Biochemist: The target is the toxin of a phage/plasmid maintenance toxin/antidote system from Enterobacterales.

Target sequence: MIFLTANDIAEFNAEIIPNGRPDNSKIEAVASRVLNAHHYDNVDDVYQLAAIYLIAISRGHIFLDGNKRTAFQSMALFLGINGVDLCASNQLEELTVEAAQGKIGVEQITEQLRELTE

Starting nanobody, numbered sequentially: QVQLQESGGGLVQPGGSLRLSCAASGFTFSDYAMSWVRQAPGEGREWVSSIIPSGGHTYYADSVKGRFTIARDNVKNTLYLLMDSLKSDDTAVYYCARALSSKYYFLNAYWGQGTQVTVSS

Structure prediction before any mutation:
């Protein structure tokens, strides 16, 4: 299982929002939260780990702008580097918005990601 | 109409090198993230590498990190994969892929026909 670094996450936002001022402690906390879910809580489901990235980045107010896009990029890269190829779908954009708004939780996101890739 | 055409594959010995190219047309190449994805016989697709629209950041699967280099030429509308230290496990059809939209990277929606890379002693 390959995980994103804090730098990977920051670089996505820097491409979208030049001269952004990321909160480095919050970025490190997101990277650690996903690792801890895997290591301490035995989360082995790649889709559930991807959902944690999406929620943590989109809701965490880590960046001044571009949190939803950065969250999506991070989730998609994590799935890709772990062998899951996401198919293009309008539902993935809707999923990201709903996750950022707090309307759906990790379990719903996990199931929707699985359906969109299977 | 989006067109992607890969070239540069072939037969190579272990430890050898190859350069893959992907000629892109029918869209503004510099607006999109691009990826290489490979498929070995009897296997699912495996993401290999991606590059953001500007070319400023690159990402690699752990299996190829340090051996492969993705690059793009936004003047020539060409994506490259420089492969060094090739192993038998690198044998696959290599596909060039473009993201669905300029907004979201890593959602590959357009694919080339692929180029075969075979690493054999």
């Amino acid at each position: 299982m390959i995980f994103l670094t804090a730098n990977d996450i920051a670089e996505f936002n820097a491409e979208i929002i030049p001269n952004g001022r990321p909160d480095n402690s919050k970025i490190e906390a997101v990277a650690s939260r996903v690792l801890n879910a895997h290591h301490y809580d035995n989360v082995d489901d790649v889709y559930q780990l991807a959902a944690i990235y999406l929620i943590a980045i989109s809701r965490g107010h880590i960046f001044l702008d571009g949190n939803k896009r950065t969250a999506f990029q991070s989730m998609a890269l994590f799935l890709g580097i772990n062998g899951v190829d996401l198919c293009a779908s309008n539902q993935l954009e809707e999923l990201t918005v709903e996750a950022a708004q707090g309307k759906i939780g990790v379990e719903q996101i996990t199931e929707q990601l699985r359906e969109l890739t299977e | 109409q989006v067109q992607l055409q890969e070239s540069g594959g072939g037969l190579v010995q272990p430890g050898g090198s190859l350069r893959l190219s992907c000629a892109a047309s029918g869209f503004t190449f510099s607006d999109y993230a691009m990826s290489w994805v490979r498929q070995a016989p009897g296997e699912g697709r495996e993401w290999v590498s991606s590059i953001i629209p500007s070319g400023g950041h690159t990402y690699y699967a752990d299996s190829v990190k340090g051996r492969f280099t993705i690059a793009r030429d936004n003047v020539k509308n060409t994506l490259y994969l420089l492969m060094d230290s090739l192993k038998s496990d690198d044998t696959a059809v290599y596909y060039c892929a473009r993201a669905l939209s300029s907004k979201y990277y890593f959602l590959n929606a357009y694919w080339g026909q692929g180029t075969q890379v075979t690493v054999s002693s």

Structural biologist: Every structure here, and every gain, loss or tie in binding, is computed rather than measured.

Biochemist: How would you sum up the effect of Y105H on binding?

Structural biologist: Predicted binding is reduced. The binder's Tyr105, in the CDR3 loop, rests against the target's Glu15 and Gln73 and makes a backbone hydrogen bond with Gln73. The histidine variant has no reliable modelled pose, so I can only infer that its smaller ring covers this patch less well.

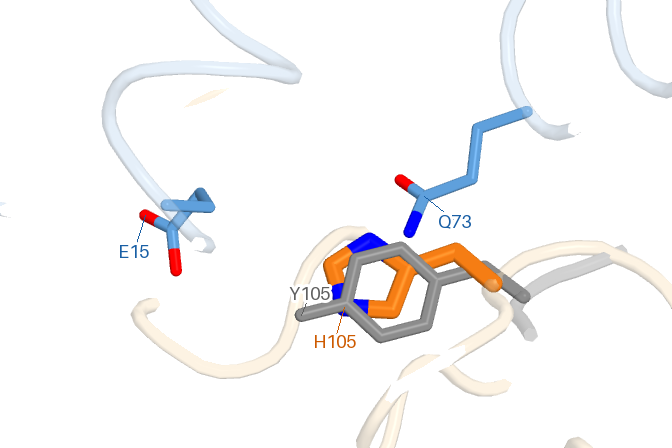
Y105H beside target Glu15 and Gln73, with the old side chain gray, the new one orange and the target's residues blue. The close-ups each come from a single predicted structure, whose polar contacts are dashed; a bond that most other predictions lack is treated as absent in the text.

Biochemist: Does Y105R make the association less stable?

Structural biologist: Yes, it is predicted to be less stable than with the starting design. Arginine could in principle pair with the target's Glu15, but no dependable arrangement emerges. A flexible, charged chain may be a poor replacement for tyrosine's broad face against Glu15 and Gln73.

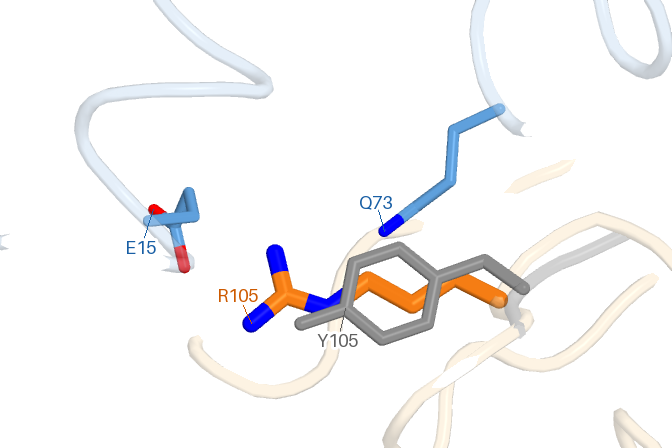
Y105R with target Glu15 and Gln73.

Biochemist: What happens when the binder carries Y104D?

Structural biologist: Binding is expected to deteriorate. Tyr104, also in CDR3, lies against the target's Arg69, Phe72 and Glu93. Where aspartate would sit is uncertain, but it removes an aromatic surface and may bring a negative charge too close to Glu93.

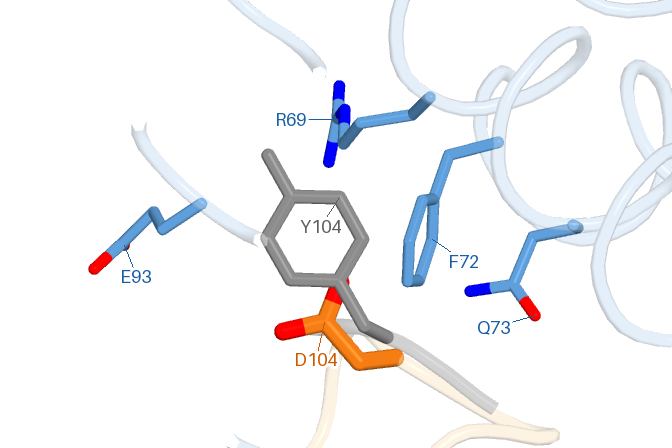
Y104D among target Arg69, Phe72, Gln73 and Glu93.

Biochemist: What is the impact of F106M on binding strength?

Structural biologist: Computed strength is about the same, so phenylalanine stays. In CDR3, Phe106 touches the target's Phe12, Gln73, Ala76 and Leu77, whereas methionine keeps only Ala76 and Leu77. Elsewhere, binder Pro53 gains contact with target Glu15, and binder His57 loses its hydrogen bond to target Glu11. Methionine may preserve enough hydrophobic contact for these changes to balance.

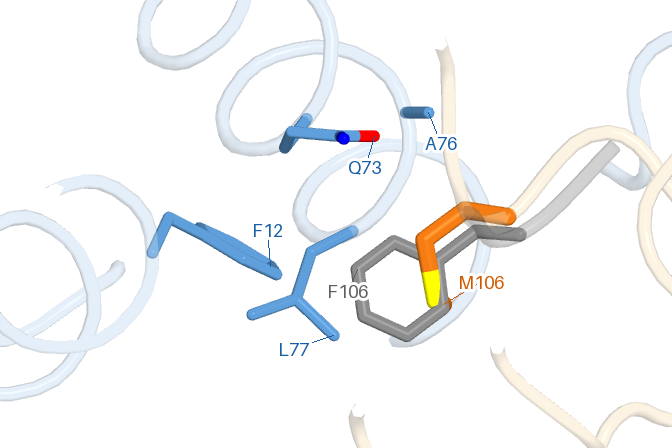
F106M with target Phe12, Gln73, Ala76 and Leu77.

Biochemist: Is combining S54R and F106W likely to be harmful?

Structural biologist: Yes, the prediction is weaker binding. Ser54, in the binder's CDR2, hydrogen-bonds to the target's Glu15. Arginine may be too long to reproduce that bond, and tryptophan may crowd the space Phe106 fills. The variant cannot be placed with confidence, and either substitution could be responsible.

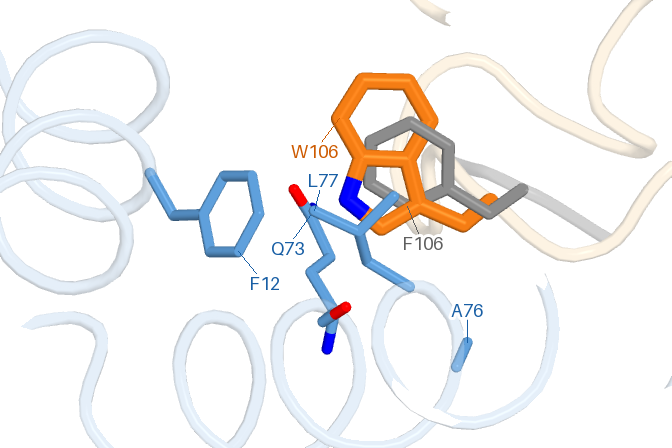
F106W with target Phe12, Gln73, Ala76 and Leu77.

Biochemist: I need a binder at least as good as the running best. Does K103R with Y104V clear that bar?

Structural biologist: No, it is predicted to fall short. Lys103, in CDR3, lies against the target's Arg69 and has a backbone hydrogen bond with Gln73. Arginine keeps a positive charge beside Arg69, while valine gives up the ring with which Tyr104 meets target Phe72. Both are plausible liabilities, but there is no trustworthy pose, and this trial cannot separate them.

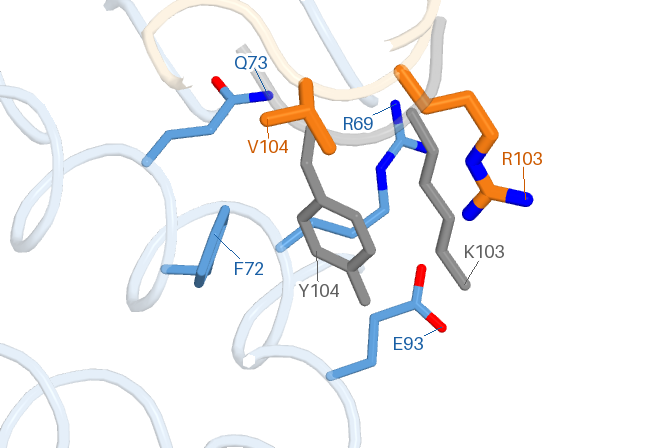
K103R and Y104V near target Arg69, Phe72, Gln73 and Glu93.

Biochemist: What is the overall consequence of Y105N together with F106W?

Structural biologist: Reduced binding in the prediction, so the starting design remains the running best. The two original rings together cover the target's Phe12, Glu15, Gln73, Ala76 and Leu77. Shrinking one while enlarging the other may spoil their fit against these helical residues, though the new contacts are unresolved.

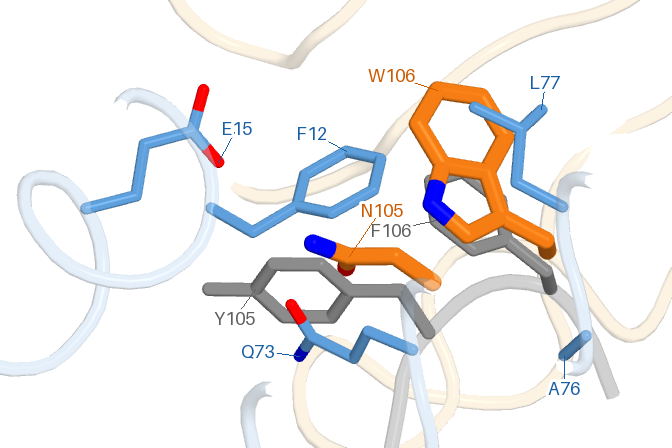
Y105N and F106W with target Phe12, Glu15, Gln73, Ala76 and Leu77.

Biochemist: Does L107V destabilise the association?

Structural biologist: No, the modelled association becomes more stable, and Val107 is carried forward. Leucine at this CDR3 position meets the target's Phe72, Leu86, Cys87 and Leu92. Valine keeps the same neighbours except that it trades Cys87 for Ala88. That small shift hardly explains the gain, although a more compact hydrophobic side chain may settle more easily between the target's helices and loop.

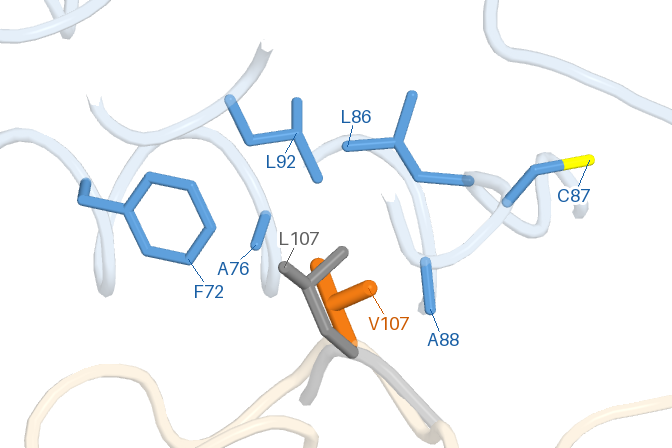
L107V among target Phe72, Ala76, Leu86, Cys87, Ala88 and Leu92.

Biochemist: What happens to binding when K103D is added to that design?

Structural biologist: It is expected to improve, and this becomes the running best. Aspartate retains lysine's contact with the target's Arg69 and the backbone hydrogen bond with Gln73, and adds a salt bridge to Arg69. A reasonable inference is that repulsion between like charges gives way to attraction.

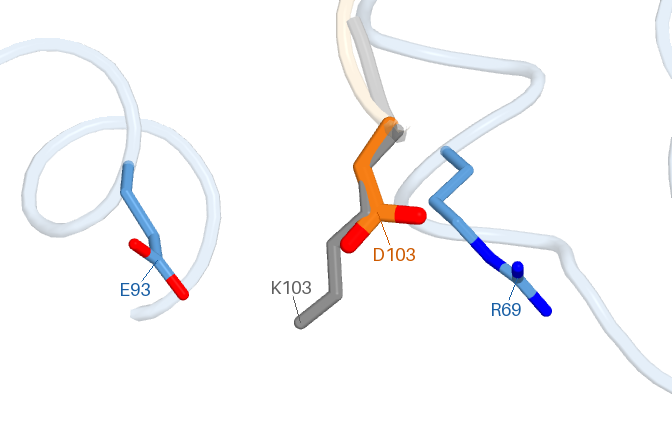
K103D with target Arg69 and Glu93.

Biochemist: How do D103S and Y105N together affect binding strength?

Structural biologist: Predicted strength drops sharply. Serine cannot form the salt bridge with target Arg69, and asparagine lacks the ring that Tyr105 lays against target Glu15 and Gln73. No convincing complex emerges. The earlier single substitutions at 105 make the missing ring a suspect, but its share of the loss is unknown.

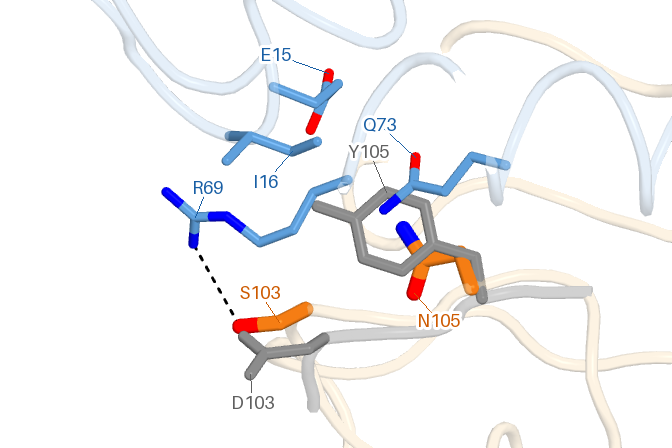
D103S and Y105N beside target Glu15, Ile16, Arg69 and Gln73.

Biochemist: Is D103H likely to hurt binding?

Structural biologist: No, it is predicted to be roughly neutral, and the running best keeps Asp103. Histidine replaces the salt bridge with a hydrogen bond to the target's Arg69, still rests against that residue, and preserves the backbone bond with Gln73. This suggests that a negative charge is dispensable here, and that part of aspartate's advantage comes simply from removing lysine's positive charge.

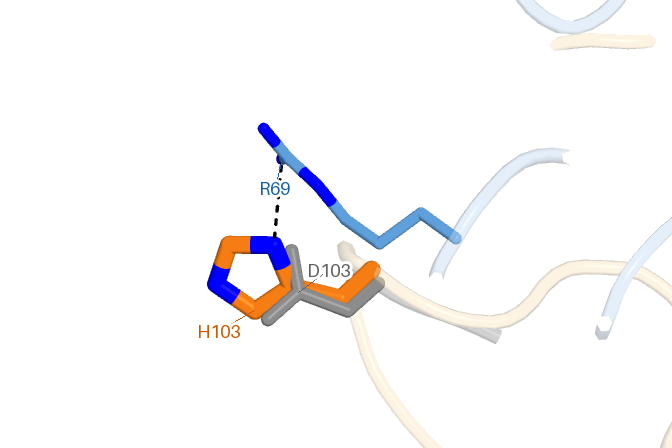
D103H beside target Arg69.

Biochemist: Does Y59N combined with D103W at least match the running best?

Structural biologist: Yes, and it surpasses it by a large predicted margin, so both substitutions are carried forward. In CDR2, Tyr59 touches the target's Phe12 and Leu77. Asparagine keeps Leu77, lets go of Phe12 and hydrogen-bonds to target Asp8. Trp103 gives up the salt bridge but spreads across target Arg69 and Phe72, with the backbone bond to Gln73 intact.

Their neighbours adjust too. Binder Ile52 now reaches target Phe12, binder His57 settles against target Asp8 and moves its hydrogen bond there from Glu11, and binder Tyr104 loses touch with target Glu93. The gain could come from the polar contacts around Asp8, the broader aromatic packing, or both, since neither substitution is tested alone.

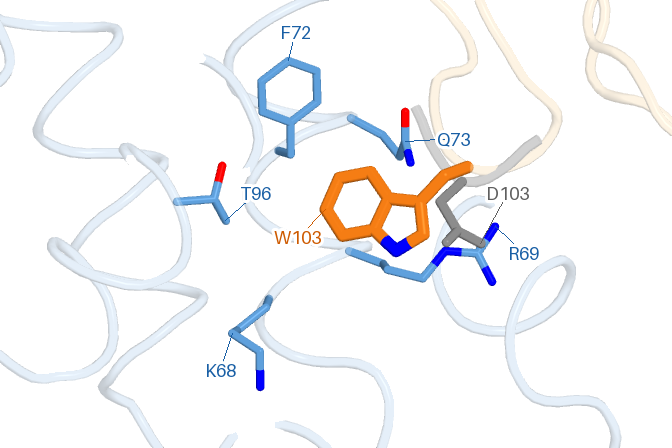
D103W with target Lys68, Arg69, Phe72, Gln73 and Thr96.

Biochemist: In brief, what does F106N do to binding?

Structural biologist: It greatly reduces predicted binding relative to the new running best. Phe106 occupies a largely hydrophobic patch formed by the target's Phe12, Ala76 and Leu77, alongside Gln73. The variant's placement is uncertain, but since methionine is tolerated in the starting design, the likely problem is asparagine's small, polar side chain more than the absence of a ring.

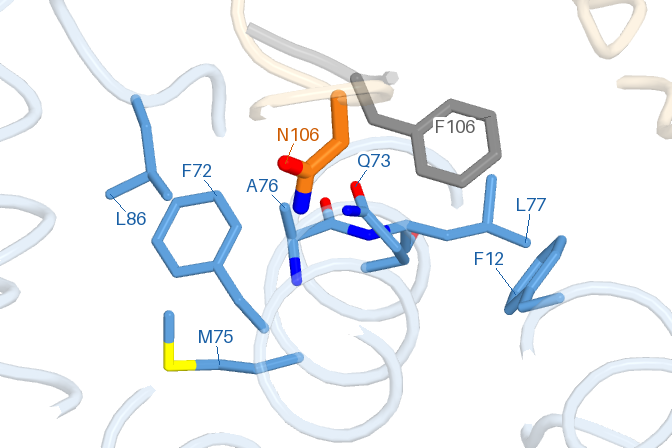
F106N laid onto the earlier design's pose, with target residues including Phe12, Gln73, Ala76 and Leu77.

Biochemist: Is the complex less stable with V107W?

Structural biologist: Yes, far less stable by prediction. In the running best, Val107 nestles against the target's Phe72, Leu86 and Leu92. Tryptophan yields no credible pose and is probably too bulky. That reading fits the order at this position, with valine ahead of leucine and far ahead of tryptophan.

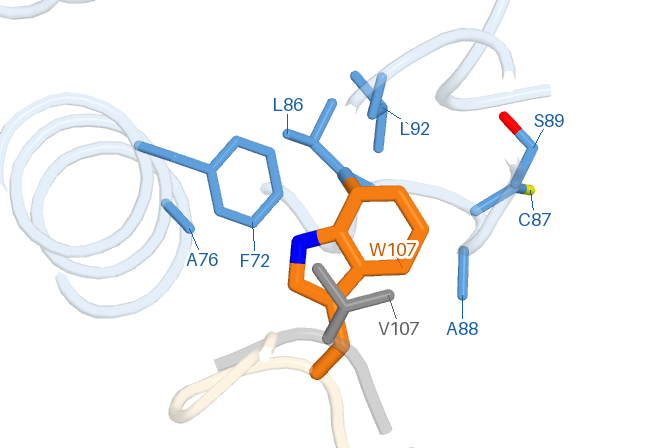
V107W among target residues including Phe72, Leu86, Ala88 and Leu92.

Biochemist: What becomes of binding with I52D and S54N?

Structural biologist: It is expected to deteriorate severely. In CDR2, Ile52 leans on the target's Phe12 and Glu15, while Ser54 holds Glu15 through backbone and side-chain hydrogen bonds. Aspartate would swap a hydrophobic surface for a negative charge near that glutamate, and asparagine may disturb the bonding geometry. With the new contacts undetermined, I cannot divide the blame.

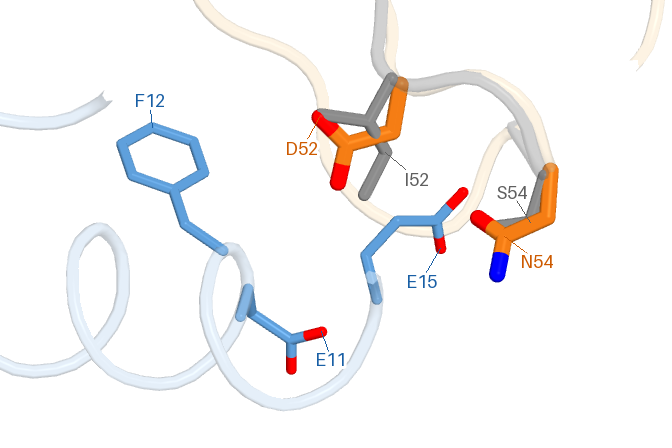
I52D and S54N laid onto the earlier design's pose, with target Glu11, Phe12 and Glu15.

Biochemist: What effect does Y105W have on binding strength?

Structural biologist: Computed strength is essentially unaffected, so tyrosine stays. In the running best, Tyr105 touches the target's Glu15, Ile16 and Gln73. Tryptophan keeps these contacts and the backbone bond with Gln73, and also reaches Phe12, while binder Tyr104 regains target Glu93. Either large aromatic seems to serve, and the added contacts bring no clear benefit.

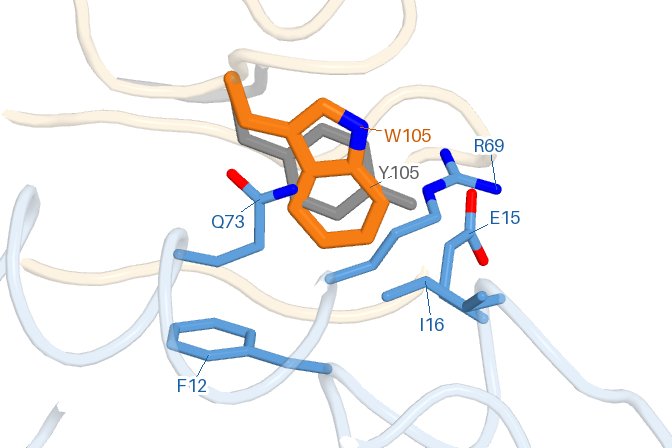
Y105W with target Phe12, Glu15, Ile16, Arg69 and Gln73.

Biochemist: Which design comes out best overall?

Structural biologist: The one carrying Y59N, K103W and L107V relative to the start. It is predicted to bind far better than the starting design, and its interface is modelled with confidence.

Final sequence: QVQLQESGGGLVQPGGSLRLSCAASGFTFSDYAMSWVRQAPGEGREWVSSIIPSGGHTNYADSVKGRFTIARDNVKNTLYLLMDSLKSDDTAVYYCARALSSWYYFVNAYWGQGTQVTVSS

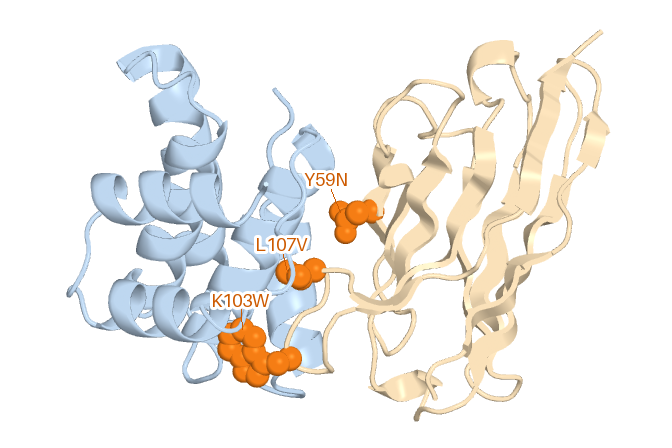
The whole final complex, with the target pale blue, the binder pale orange and the side chains that differ from the start as orange spheres.

Biochemist: So what does this target want from a binder?

Structural biologist: The predictions favor a CDR3 that lays hydrophobic side chains of suitable size across the target's helices. Binder position 105 prefers tyrosine or tryptophan against target Glu15, Ile16 and Gln73. Position 106 takes phenylalanine or methionine against Ala76 and Leu77, and 107 does best with compact valine among Phe72, Leu86 and Leu92. Binder Tyr104 is worth keeping beside target Phe72. Facing target Arg69, position 103 accepts aspartate or histidine, and the best design pairs tryptophan there with Asn59.

In that design's CDR2, Ile52 covers target Phe12, Ser54 bonds to Glu15, and His57 and Asn59 bond to Asp8. Framework Trp47 adds contact with target Leu77 and Ile81.

The predictions argue against lysine at 103, aspartate at 104, histidine or arginine at 105, a small polar residue at 106, bulk at 107, and the combination of Asp52 with Asn54.